The starting design is an 83-residue minibinder against LptA, a lipopolysaccharide export protein from Hydrogenimonas. Everything said here about structures and binding comes from computational predictions, not measurements.

Target sequence: MKKYLLLPLLAISTLFSSQQVEITADHFEASDVKKVTKFIGNVHMIKGVDELNASKVYVYFDANKKPIKYEAIGNVKFTITMNDGKKVYKGESGRLVYIPKTEIYELYENVKLFDTKLDRILIGEKVFVDKQSAKARVEGSKEKPVKFIFKIEENNASKNR

Starting binder: MVLDAITLKNARKLVKYLRKEVKKKKKEGDDEEAEKLAKLYAAALMAVHAIEFFGGDDDTPYRIRGKAKDFSPEFEEVEEEEE

Co-folded model of the target and the binder:
């Protein structure tokens, strides 16, 4: 029996620590027949600095149980890292849709999207964000035009206020 | 529920395995065991969907903490994956 074998196993175990993912909700439903999972009530999903809060989250999946569409509804708030870690968006909306196949986030209803790197807030009715490039496209309406708001810090290098 | 050191690849295998076991127990008339397995199936689906939302890869081990006040699996006789 070699005690050094035990030490390597312990070190390997710590080096291979799992990444943490946490999901909470009041109620969880899974329907194999309807091919949807539902998280209902006070939904909170977390991985590191990335998170999503919503009143409800629906996950539609295919016959292989792979998700094909995520839909978050009701007071959606999120922080999502994109562009291989180079960009972090924080946002709010009434609804968020994520399509894994295209890797596009679609944000609807009173959208505010904060670009943490540019220190800029985008406001619009619909916002589309490409997860890979982190490029955002914003749409408004006559009643709620697109707005860009720059955050300015006192005595710091923020642009205009 | 806590699933530790599970890869996305293995979580998908677990989902498929549990689905087969639910069908098997329902066919055998063992409704109590079928219900227990259906809850595990629902939990495994939750894990897969959570990891994939954050862009997980097949070989990274994850620790998943799922908390809900209740689970409601809906699993009835389905057609053979005809889709």
């Amino acid at each position: 029996m070699k005690k050094y074998l035990l030490l390597p196993l312990l070190a390997i175990s710590t080096l291979f620590s799992s990444q943490q993912v946490e999901i909470t909700a009041d109620h969880f439903e899974a329907s194999d027949v309807k091919k949807v999972t539902k998280f209902i009530g006070n939904v909170h999903m977390i991985k590191g600095v990335d998170e999503l809060n919503a009143s409800k989250v629906y996950v539609y999946f295919d016959a292989n149980k792979k998700p094909i569409k995520y839909e978050a509804i009701g007071n959606v708030k999120f922080t999502i890292t994109m562009n291989d870690g180079k960009k972090v968006y924080k946002g709010e909306s009434g609804r968020l849709v994520y399509i894994p196949k295209t890797e596009i986030y679609e944000l609807y209803e009173n959208v505010k999207l904060f670009d943490t790197k540019l220190d800029r807030i985008l406001i619009g009715e619909k916002v589309f964000v490409d997860k890979q490039s982190a490029k955002a496209r914003v749409e408004g309406s006559k009643e709620k035009p697109v707005k860009f708001i720059f955050k300015i810090e006192e005595n710091n290098a923020s642009k205009n206020r | 529920m806590v699933l530790d050191a599970i890869t996305l690849k293995n979580a998908r295998k677990l989902v498929k395995y549990l689905r087969k076991e639910v069908k098997k127990k329902k066919k055998e008339g063992d409704d109590e065991e079928a219900e227990k397995l259906a809850k595990l199936y629902a939990a495994a689906l939750m894990a897969v969907h959570a990891i994939e939302f954050f862009g997980g890869d097949d070989d990274t081990p994850y620790r998943i903490r799922g908390k809900a006040k209740d689970f409601s699996p809906e699993f009835e006789e389905v057609e053979e994956e005809e889709e």

The binder sits on the target in two ways. Its second helix lays Leu45, Met46, His49, Phe53 and Phe54 against a largely hydrophobic face of the target's sheet. Meanwhile, its stretch from Pro61 to Glu74 pairs, backbone to backbone, with target residues Gln19 to Asp32. Each variant is built on and compared with the baseline, meaning the best design so far.

## Variant 1: position 45

The edit is valine in place of Leu45, a helix residue resting against target Thr37, Phe61 and Lys65. It yields a binder predicted to grip the target less firmly than the baseline. Valine only grazes target Thr37. Being a carbon shorter, it probably cannot reach across the patch that leucine covers, so leucine stays.

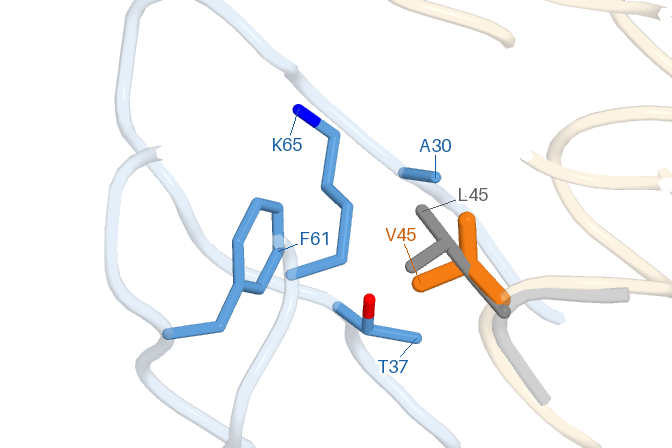
Valine (orange) in place of Leu45 (gray), with target Ala30, Thr37, Phe61 and Lys65 in blue. These views use one predicted model apiece and draw its polar contacts as dashes; some don't hold up in repeat predictions, and the text doesn't count them.

## Variant 2: position 54

Glutamine goes in place of Phe54, whose ring extends from the helix to target Val21, Met45, Ile46, Lys47 and Asp50. With this edit, the modelled binder may well bind less avidly. Glutamine still meets target residues 45 to 47 and makes a backbone hydrogen bond to Lys47, but loses Val21 and Asp50. That bond seems a poor trade for a broad hydrophobic ring.

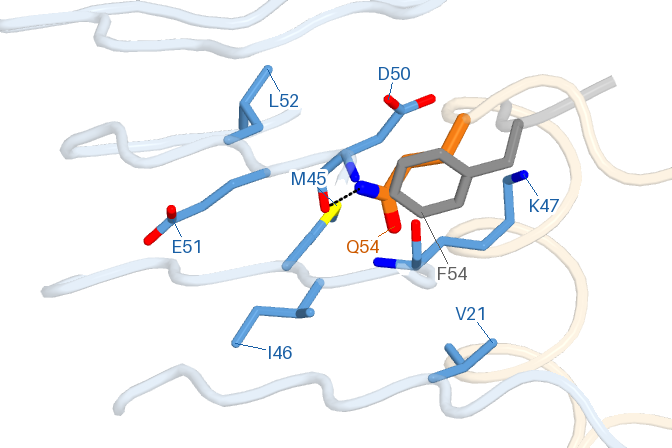
Glutamine in place of Phe54, near target Val21, Met45, Ile46, Lys47 and Asp50.

## Variant 3: positions 45, 49 and 65

This variant has isoleucine in place of Leu45, aspartate in place of His49 and leucine in place of Arg65. Leu45 and His49 share target Thr37 and Phe61, and the histidine also touches target Val59 and Pro67 and hydrogen-bonds to Thr37. Arg65, on the first strand, pairs with target Val21 and Ile23.

The combination seems to hurt predicted binding badly. No reliable bound arrangement emerges, so there are no new contacts to read. Burying aspartate's charge among hydrophobic residues is a plausible cause, but the edits cannot be separated.

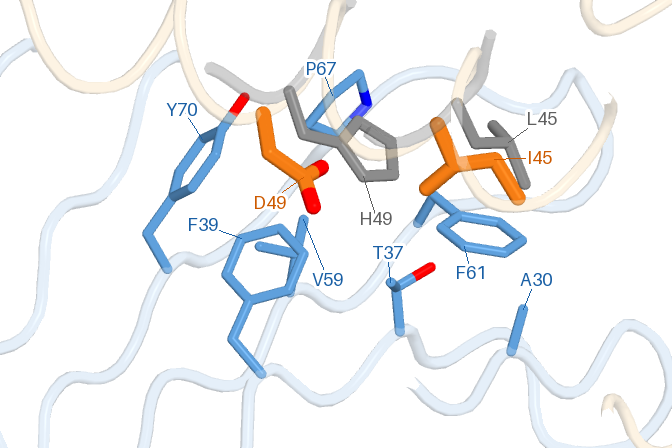
Aspartate in place of His49 and isoleucine in place of Leu45, with target Thr37, Val59, Phe61 and Pro67.

## Variant 4: position 42

Here glutamine goes in place of Ala42, a helix residue lying against target Phe28. Once this edit is made, binding is expected to decrease. Glutamine merely brushes target Phe28, Glu29 and Ala30, and binder Ser72 loses its backbone bond to Ala30. A long polar side chain may fit poorly beside the aromatic ring and disturb the nearby pairing.

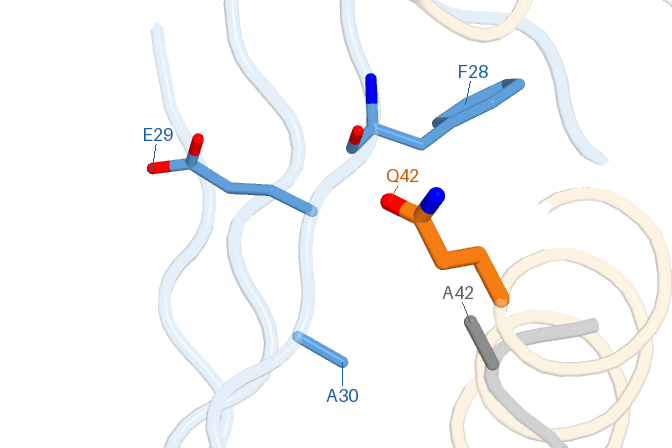
Glutamine in place of Ala42, beside target Phe28, Glu29 and Ala30.

## Variant 5: position 49

Tryptophan in place of His49 enlarges the ring that hydrogen-bonds to target Thr37 and sits against Val59, Phe61 and Pro67. The resulting binder is predicted to grip less firmly. Tryptophan keeps the packing and adds target Tyr70, but the Thr37 hydrogen bond disappears, as does the one from binder Tyr41 to target Asp32. Extra bulk apparently does not replace histidine's polar fit.

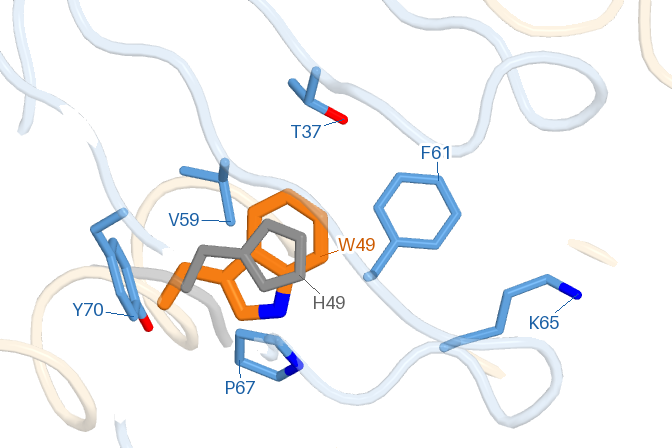
Tryptophan in place of His49, among target Thr37, Val59, Phe61, Pro67 and Tyr70.

## Variant 6: positions 46, 63 and 71

The edits are phenylalanine in place of Met46, glutamine in place of Arg63 and tyrosine in place of Phe71. Met46 touches target Phe28 and Phe39, while the strand residues Arg63 and Phe71 touch target Gln20 and Phe28, respectively. With these edits, the binder may well bind less avidly, going by the prediction.

The new phenylalanine adds target Ile23, glutamine keeps the backbone pairing but loses Gln20, and tyrosine stays on Phe28. Binder His49 no longer packs against target Thr37, which could reflect crowding under the helix, though no single edit can be blamed.

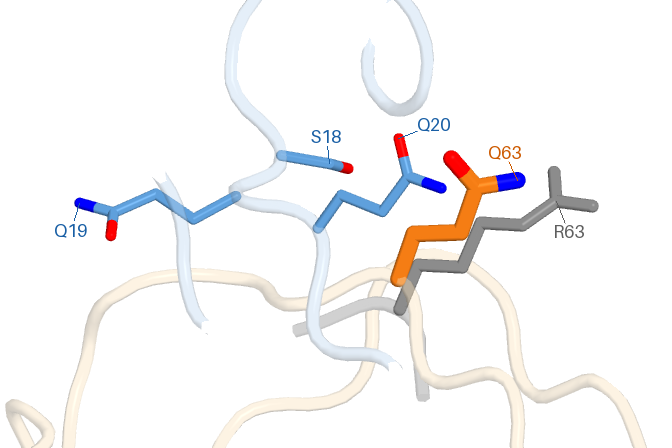
Glutamine in place of Arg63, with target Ser18, Gln19 and Gln20.

## Variant 7: positions 61, 74 and 83

Three loop residues change: asparagine in place of Pro61, serine in place of Glu74 and lysine in place of Glu83. Pro61 pairs with target Gln19, Glu74 hydrogen-bonds to target Ser31, and Glu83 has no lasting contact. Together they seem to hurt computed binding.

Asparagine adds a backbone bond to target Val21, but serine lacks the Ser31 hydrogen bond, and binder Ser72 loses its bond to target Ala30. Loosening one end of the pairing may outweigh the gain at the other.

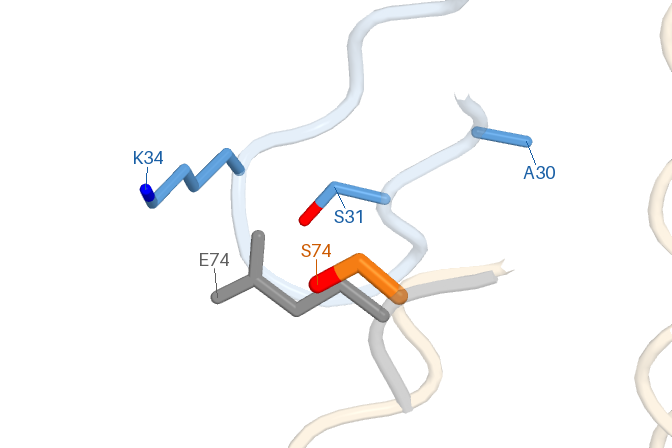
Serine in place of Glu74, with target Ala30, Ser31 and Lys34.

## Variant 8: positions 42, 46 and 52

The helix takes isoleucine in place of Ala42, arginine in place of Met46 and aspartate in place of Glu52. The old residues cover target Phe28, Phe39 and Pro67 between them. Once these edits are in, binding is expected to fall sharply.

Isoleucine meets target Ala30 and aspartate keeps Pro67, while arginine lies against target Phe28 and Phe39. The cost of stripping water from a charge in that hydrophobic spot is a likely contributor, although arginine is not tested alone.

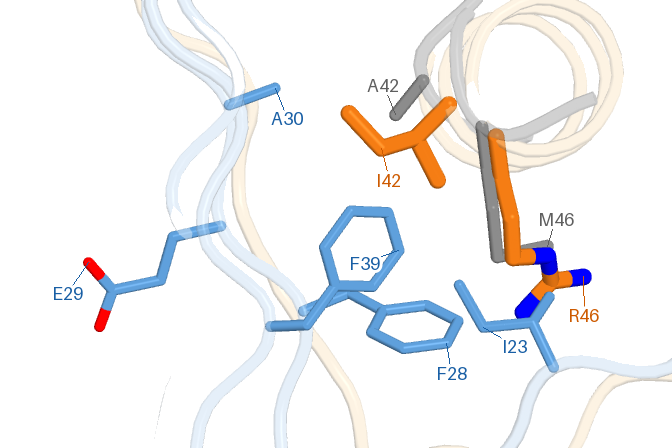
Arginine in place of Met46 and isoleucine in place of Ala42, with target Ile23, Phe28, Ala30 and Phe39.

## Variant 9: position 54

Valine goes in place of Phe54, the ring spanning target Val21, Met45 to Lys47, and Asp50. This yields a binder with a far weaker predicted grip, and it cannot be placed on the target with confidence. Taken with the glutamine result, this suggests that the site needs both reach and hydrophobic surface.

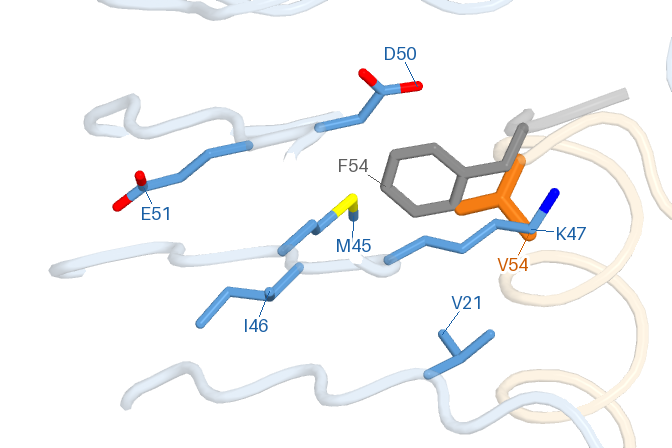
Valine in place of Phe54, with target Val21, Met45, Ile46 and Lys47.

## Variant 10: positions 53, 54 and 68

This one combines tyrosine in place of Phe53, valine in place of Phe54 and lysine in place of Ala68. Phe53 nestles among target Met45, Leu52, Tyr70 and Tyr98, with Phe54 on the adjoining patch. Ala68, in a loop, skims target Ala25 to Phe28.

With all three, the modelled binder may well bind far less avidly. Again no dependable complex appears. Valine at 54 does that alone, so little can be learned about the other two edits.

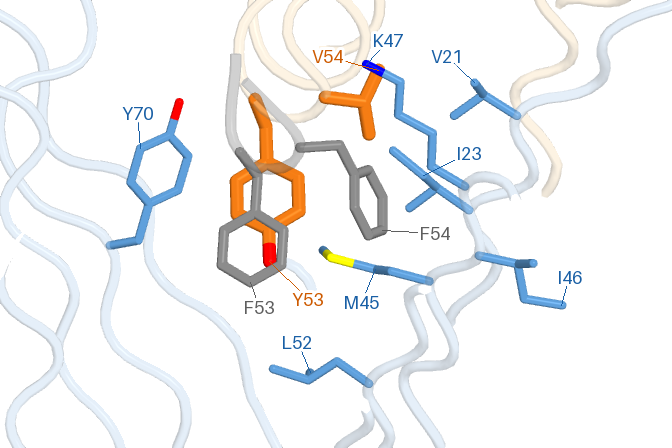
Tyrosine in place of Phe53 and valine in place of Phe54, with target Val21, Met45, Leu52 and Tyr70.

## Variant 11: position 46

Alanine in place of Met46 shortens the helix side chain that faces target Phe28 and Phe39. The edit seems to help predicted binding, and this variant becomes the baseline.

Alanine touches only target Phe39, but the whole binder shifts. Its Ala50, Ile51 and Phe53 gain target Phe39, Val21 and Tyr105, respectively, while a few contacts go, including binder Leu45 with target Thr37. Methionine may have been propping the helix away from a better overall fit.

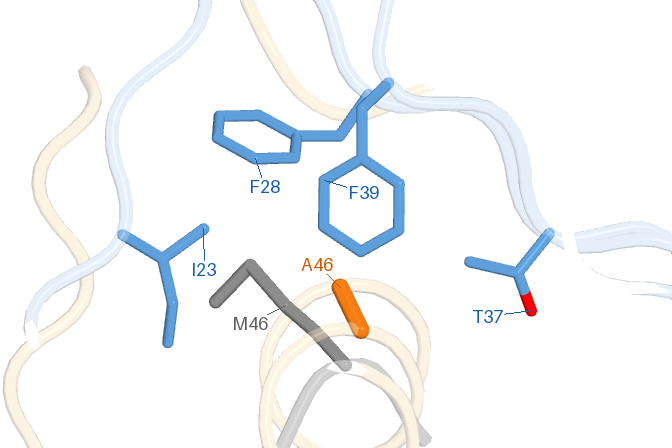
Alanine in place of Met46, with target Ile23, Phe28, Thr37 and Phe39.

## Variant 12: positions 49, 52 and 70

The edits are phenylalanine in place of His49, alanine in place of Glu52 and serine in place of Asp70. In this baseline, His49 hydrogen-bonds to target Thr37 and the backbone of target Lys65, Glu52 forms a salt bridge with target Lys66, and Asp70 pairs with target Phe28. For this variant, binding is expected to drop steeply.

The binder shifts. Phenylalanine fills histidine's site but cannot make its side-chain hydrogen bonds, alanine gives up the salt bridge, and serine bonds to target Asp26, His27 and Phe28. Losing neighbouring polar anchors on the helix is a reasonable explanation.

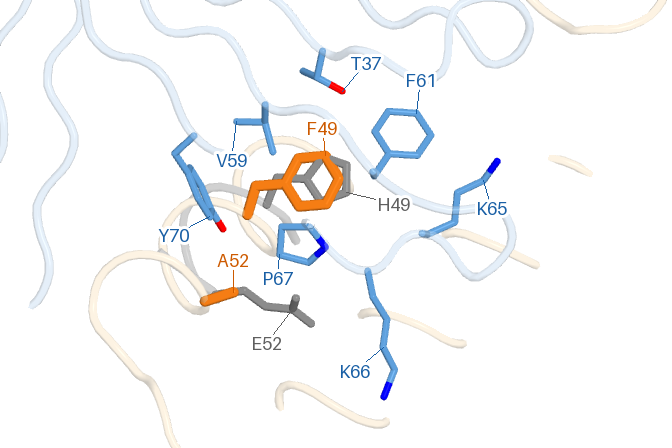
Phenylalanine in place of His49 and alanine in place of Glu52, with target Thr37, Phe61, Lys65, Lys66 and Pro67.

## Variant 13: positions 42, 47 and 71

Here we have isoleucine in place of Ala42, glycine in place of Ala47 and tyrosine in place of Phe71. The two helix alanines lightly touch target Ala30 and Ile23, respectively, and Phe71 rests on target Phe28. The set yields a binder predicted to grip more firmly, so all three edits join Ala46 in the baseline.

Isoleucine lies against target Phe28 and Glu29, glycine still only grazes Ile23, and tyrosine reaches target Ala30 and hydrogen-bonds to Asp32. The strand pairing slides by two residues, with binder Asp70 now opposite target Ala30. Both the isoleucine and the tyrosine appeared in earlier losing combinations, so any benefit from them probably depends on context.

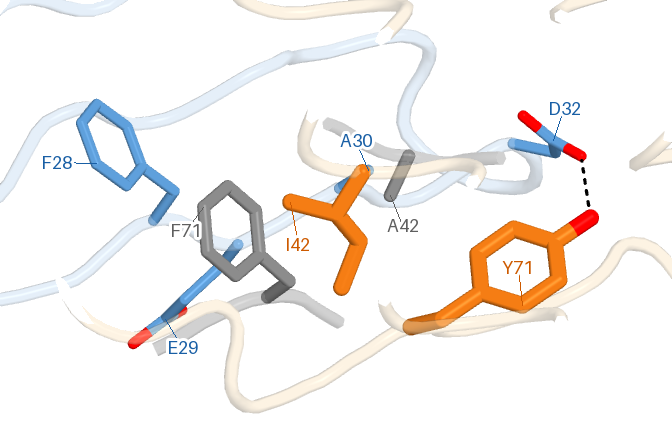
Tyrosine in place of Phe71 and isoleucine in place of Ala42, with the old binder laid onto the new pose beside target Phe28, Glu29, Ala30 and Asp32.

## Variant 14: positions 22, 52 and 65

This variant puts alanine in place of Val22, alanine in place of Glu52 and lysine in place of Arg65. Val22, in the first helix, has no consistent target contact. Glu52 touches target Pro67, and Arg65 now pairs with target Ile23 and Ala25. With these edits, the binder may well bind less avidly in the prediction.

Those contacts survive, lysine adds target Thr24, and position 22 still makes none. The contacts do not explain the decline.

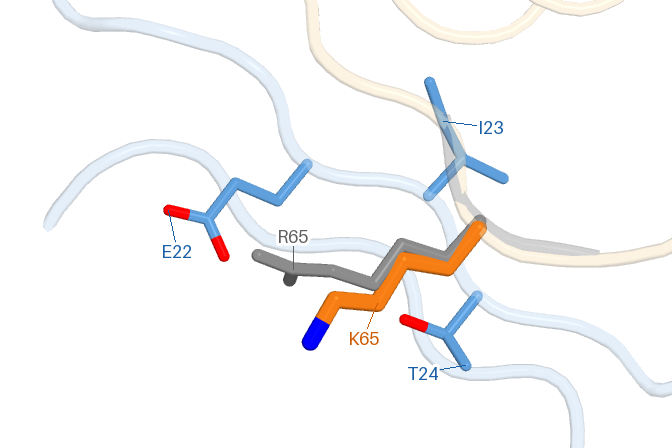
Lysine in place of Arg65, with target Glu22, Ile23 and Thr24.

## Variant 15: position 61

Leucine goes in place of Pro61, which leads into the first strand, touching target Gln20 and pairing with Val21. The edit seems to hurt modelled binding. Leucine instead meets target Ser18 and pairs with Gln19, the binder shifts, and its His49 loses the bond to the backbone of target Lys65. Proline's rigidity may help keep the strand aligned.

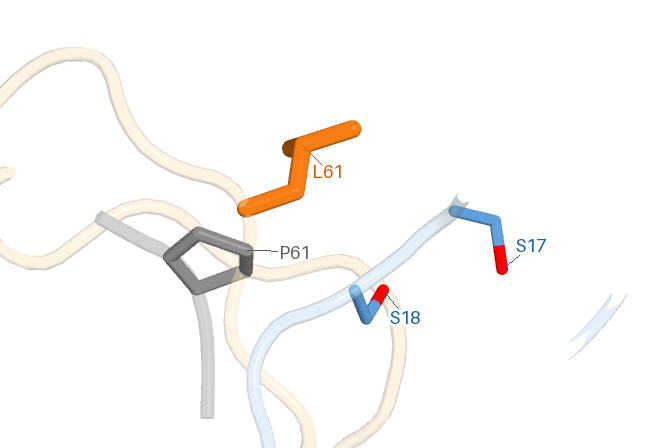
Leucine in place of Pro61, with the old binder laid onto the new pose near target Ser17 and Ser18.

## Variant 16: positions 65, 66 and 70

The edits are lysine in place of Arg65, valine in place of Gly66 and serine in place of Asp70. Arg65 pairs with target Ile23 and Ala25, Gly66 skims target Ala25, Asp26 and Phe28, and Asp70 pairs with target Ala30. Once all three are made, binding is expected to decrease.

Valine presses on target Phe28 and the strand slips back to its earlier alignment, with lysine opposite target Val21 and Ile23 and serine opposite Asp26 and Phe28. The newer alignment may lack room for valine, though serine could also be responsible.

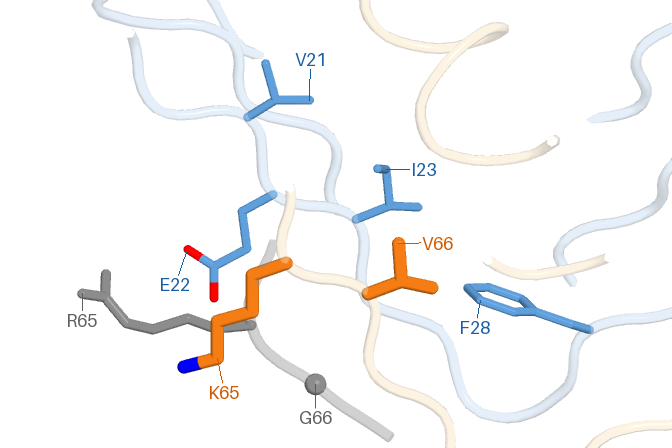
Lysine in place of Arg65 and valine in place of Gly66, with the old binder laid onto the new pose beside target Val21, Glu22, Ile23 and Phe28.

## Variant 17: position 65

Lysine in place of Arg65 now comes alone, at the residue pairing with target Ile23 and Ala25. It yields a binder predicted to grip about as firmly, and the baseline keeps arginine. Lysine preserves both bonds and touches target Thr24. The main chain does the pairing, so either long, basic side chain presumably serves.

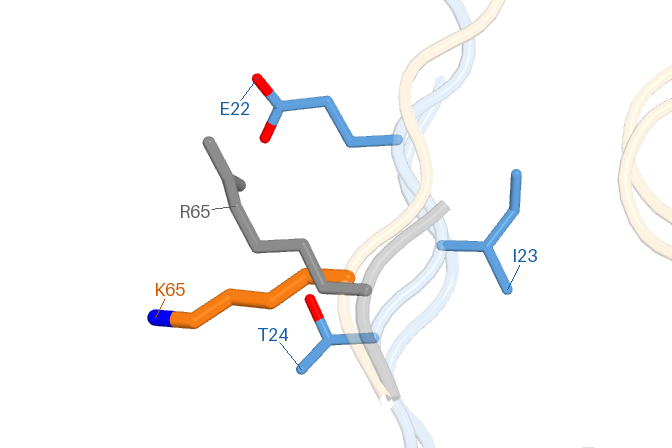
Lysine in place of Arg65, alongside target Glu22, Ile23 and Thr24.

## Variant 18: position 52

The edit is alanine in place of Glu52, which leans on target Pro67. With it, the modelled binder may well bind much as before, and the baseline stands. Alanine still reaches Pro67, and glutamate has no salt bridge to lose in this baseline.

Since two of variant 14's edits are neutral alone, its decline points to alanine at 22, perhaps through poorer packing within the binder, or to the edits acting together.

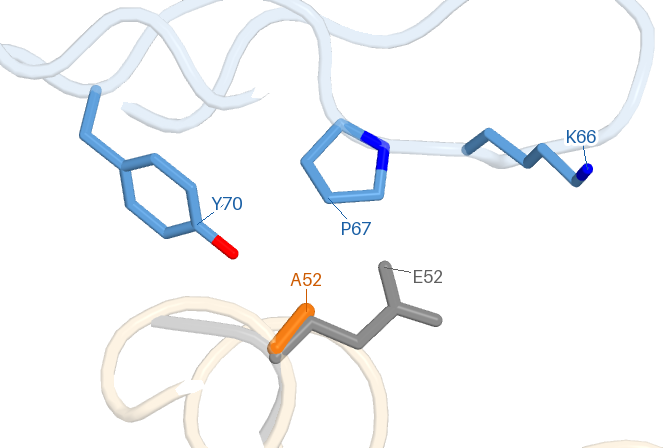
Alanine in place of Glu52, with target Lys66, Pro67 and Tyr70.

## What the target wants

The best design is variant 13, with far better predicted binding than the start. It carries isoleucine at 42, alanine at 46, glycine at 47 and tyrosine at 71.

Final binder: MVLDAITLKNARKLVKYLRKEVKKKKKEGDDEEAEKLAKLYIAALAGVHAIEFFGGDDDTPYRIRGKAKDYSPEFEEVEEEEE

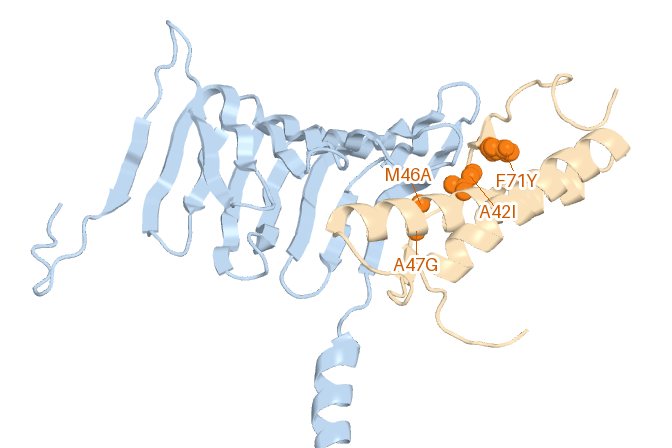
The final complex, with the target in pale blue, the binder in pale orange and the side chains that differ from the start as orange spheres.

The predictions favor a helix fitted closely to the target's hydrophobic sheet. On the binder, that means a large aromatic ring at 54, leucine's reach at 45, and histidine at 49, which both packs and hydrogen-bonds. Phe53 is also extensively engaged, though never edited alone. Position 46 does best small, apparently letting its neighbours settle onto the target.

They also favor backbone pairing along target Val21 to Asp32, in the alignment seen when binder Ile42, Gly47 and Tyr71 come as a set and Pro61 and Gly66 are kept. Lysine at 65 and alanine at 52 are each tolerated in that setting.

The predictions argue against shortening binder residues 45 or 54, putting glutamine at 42 or 54, or trading His49 for a bigger ring. Charges at 46 and 49 also look best avoided, although that evidence comes only from combined edits.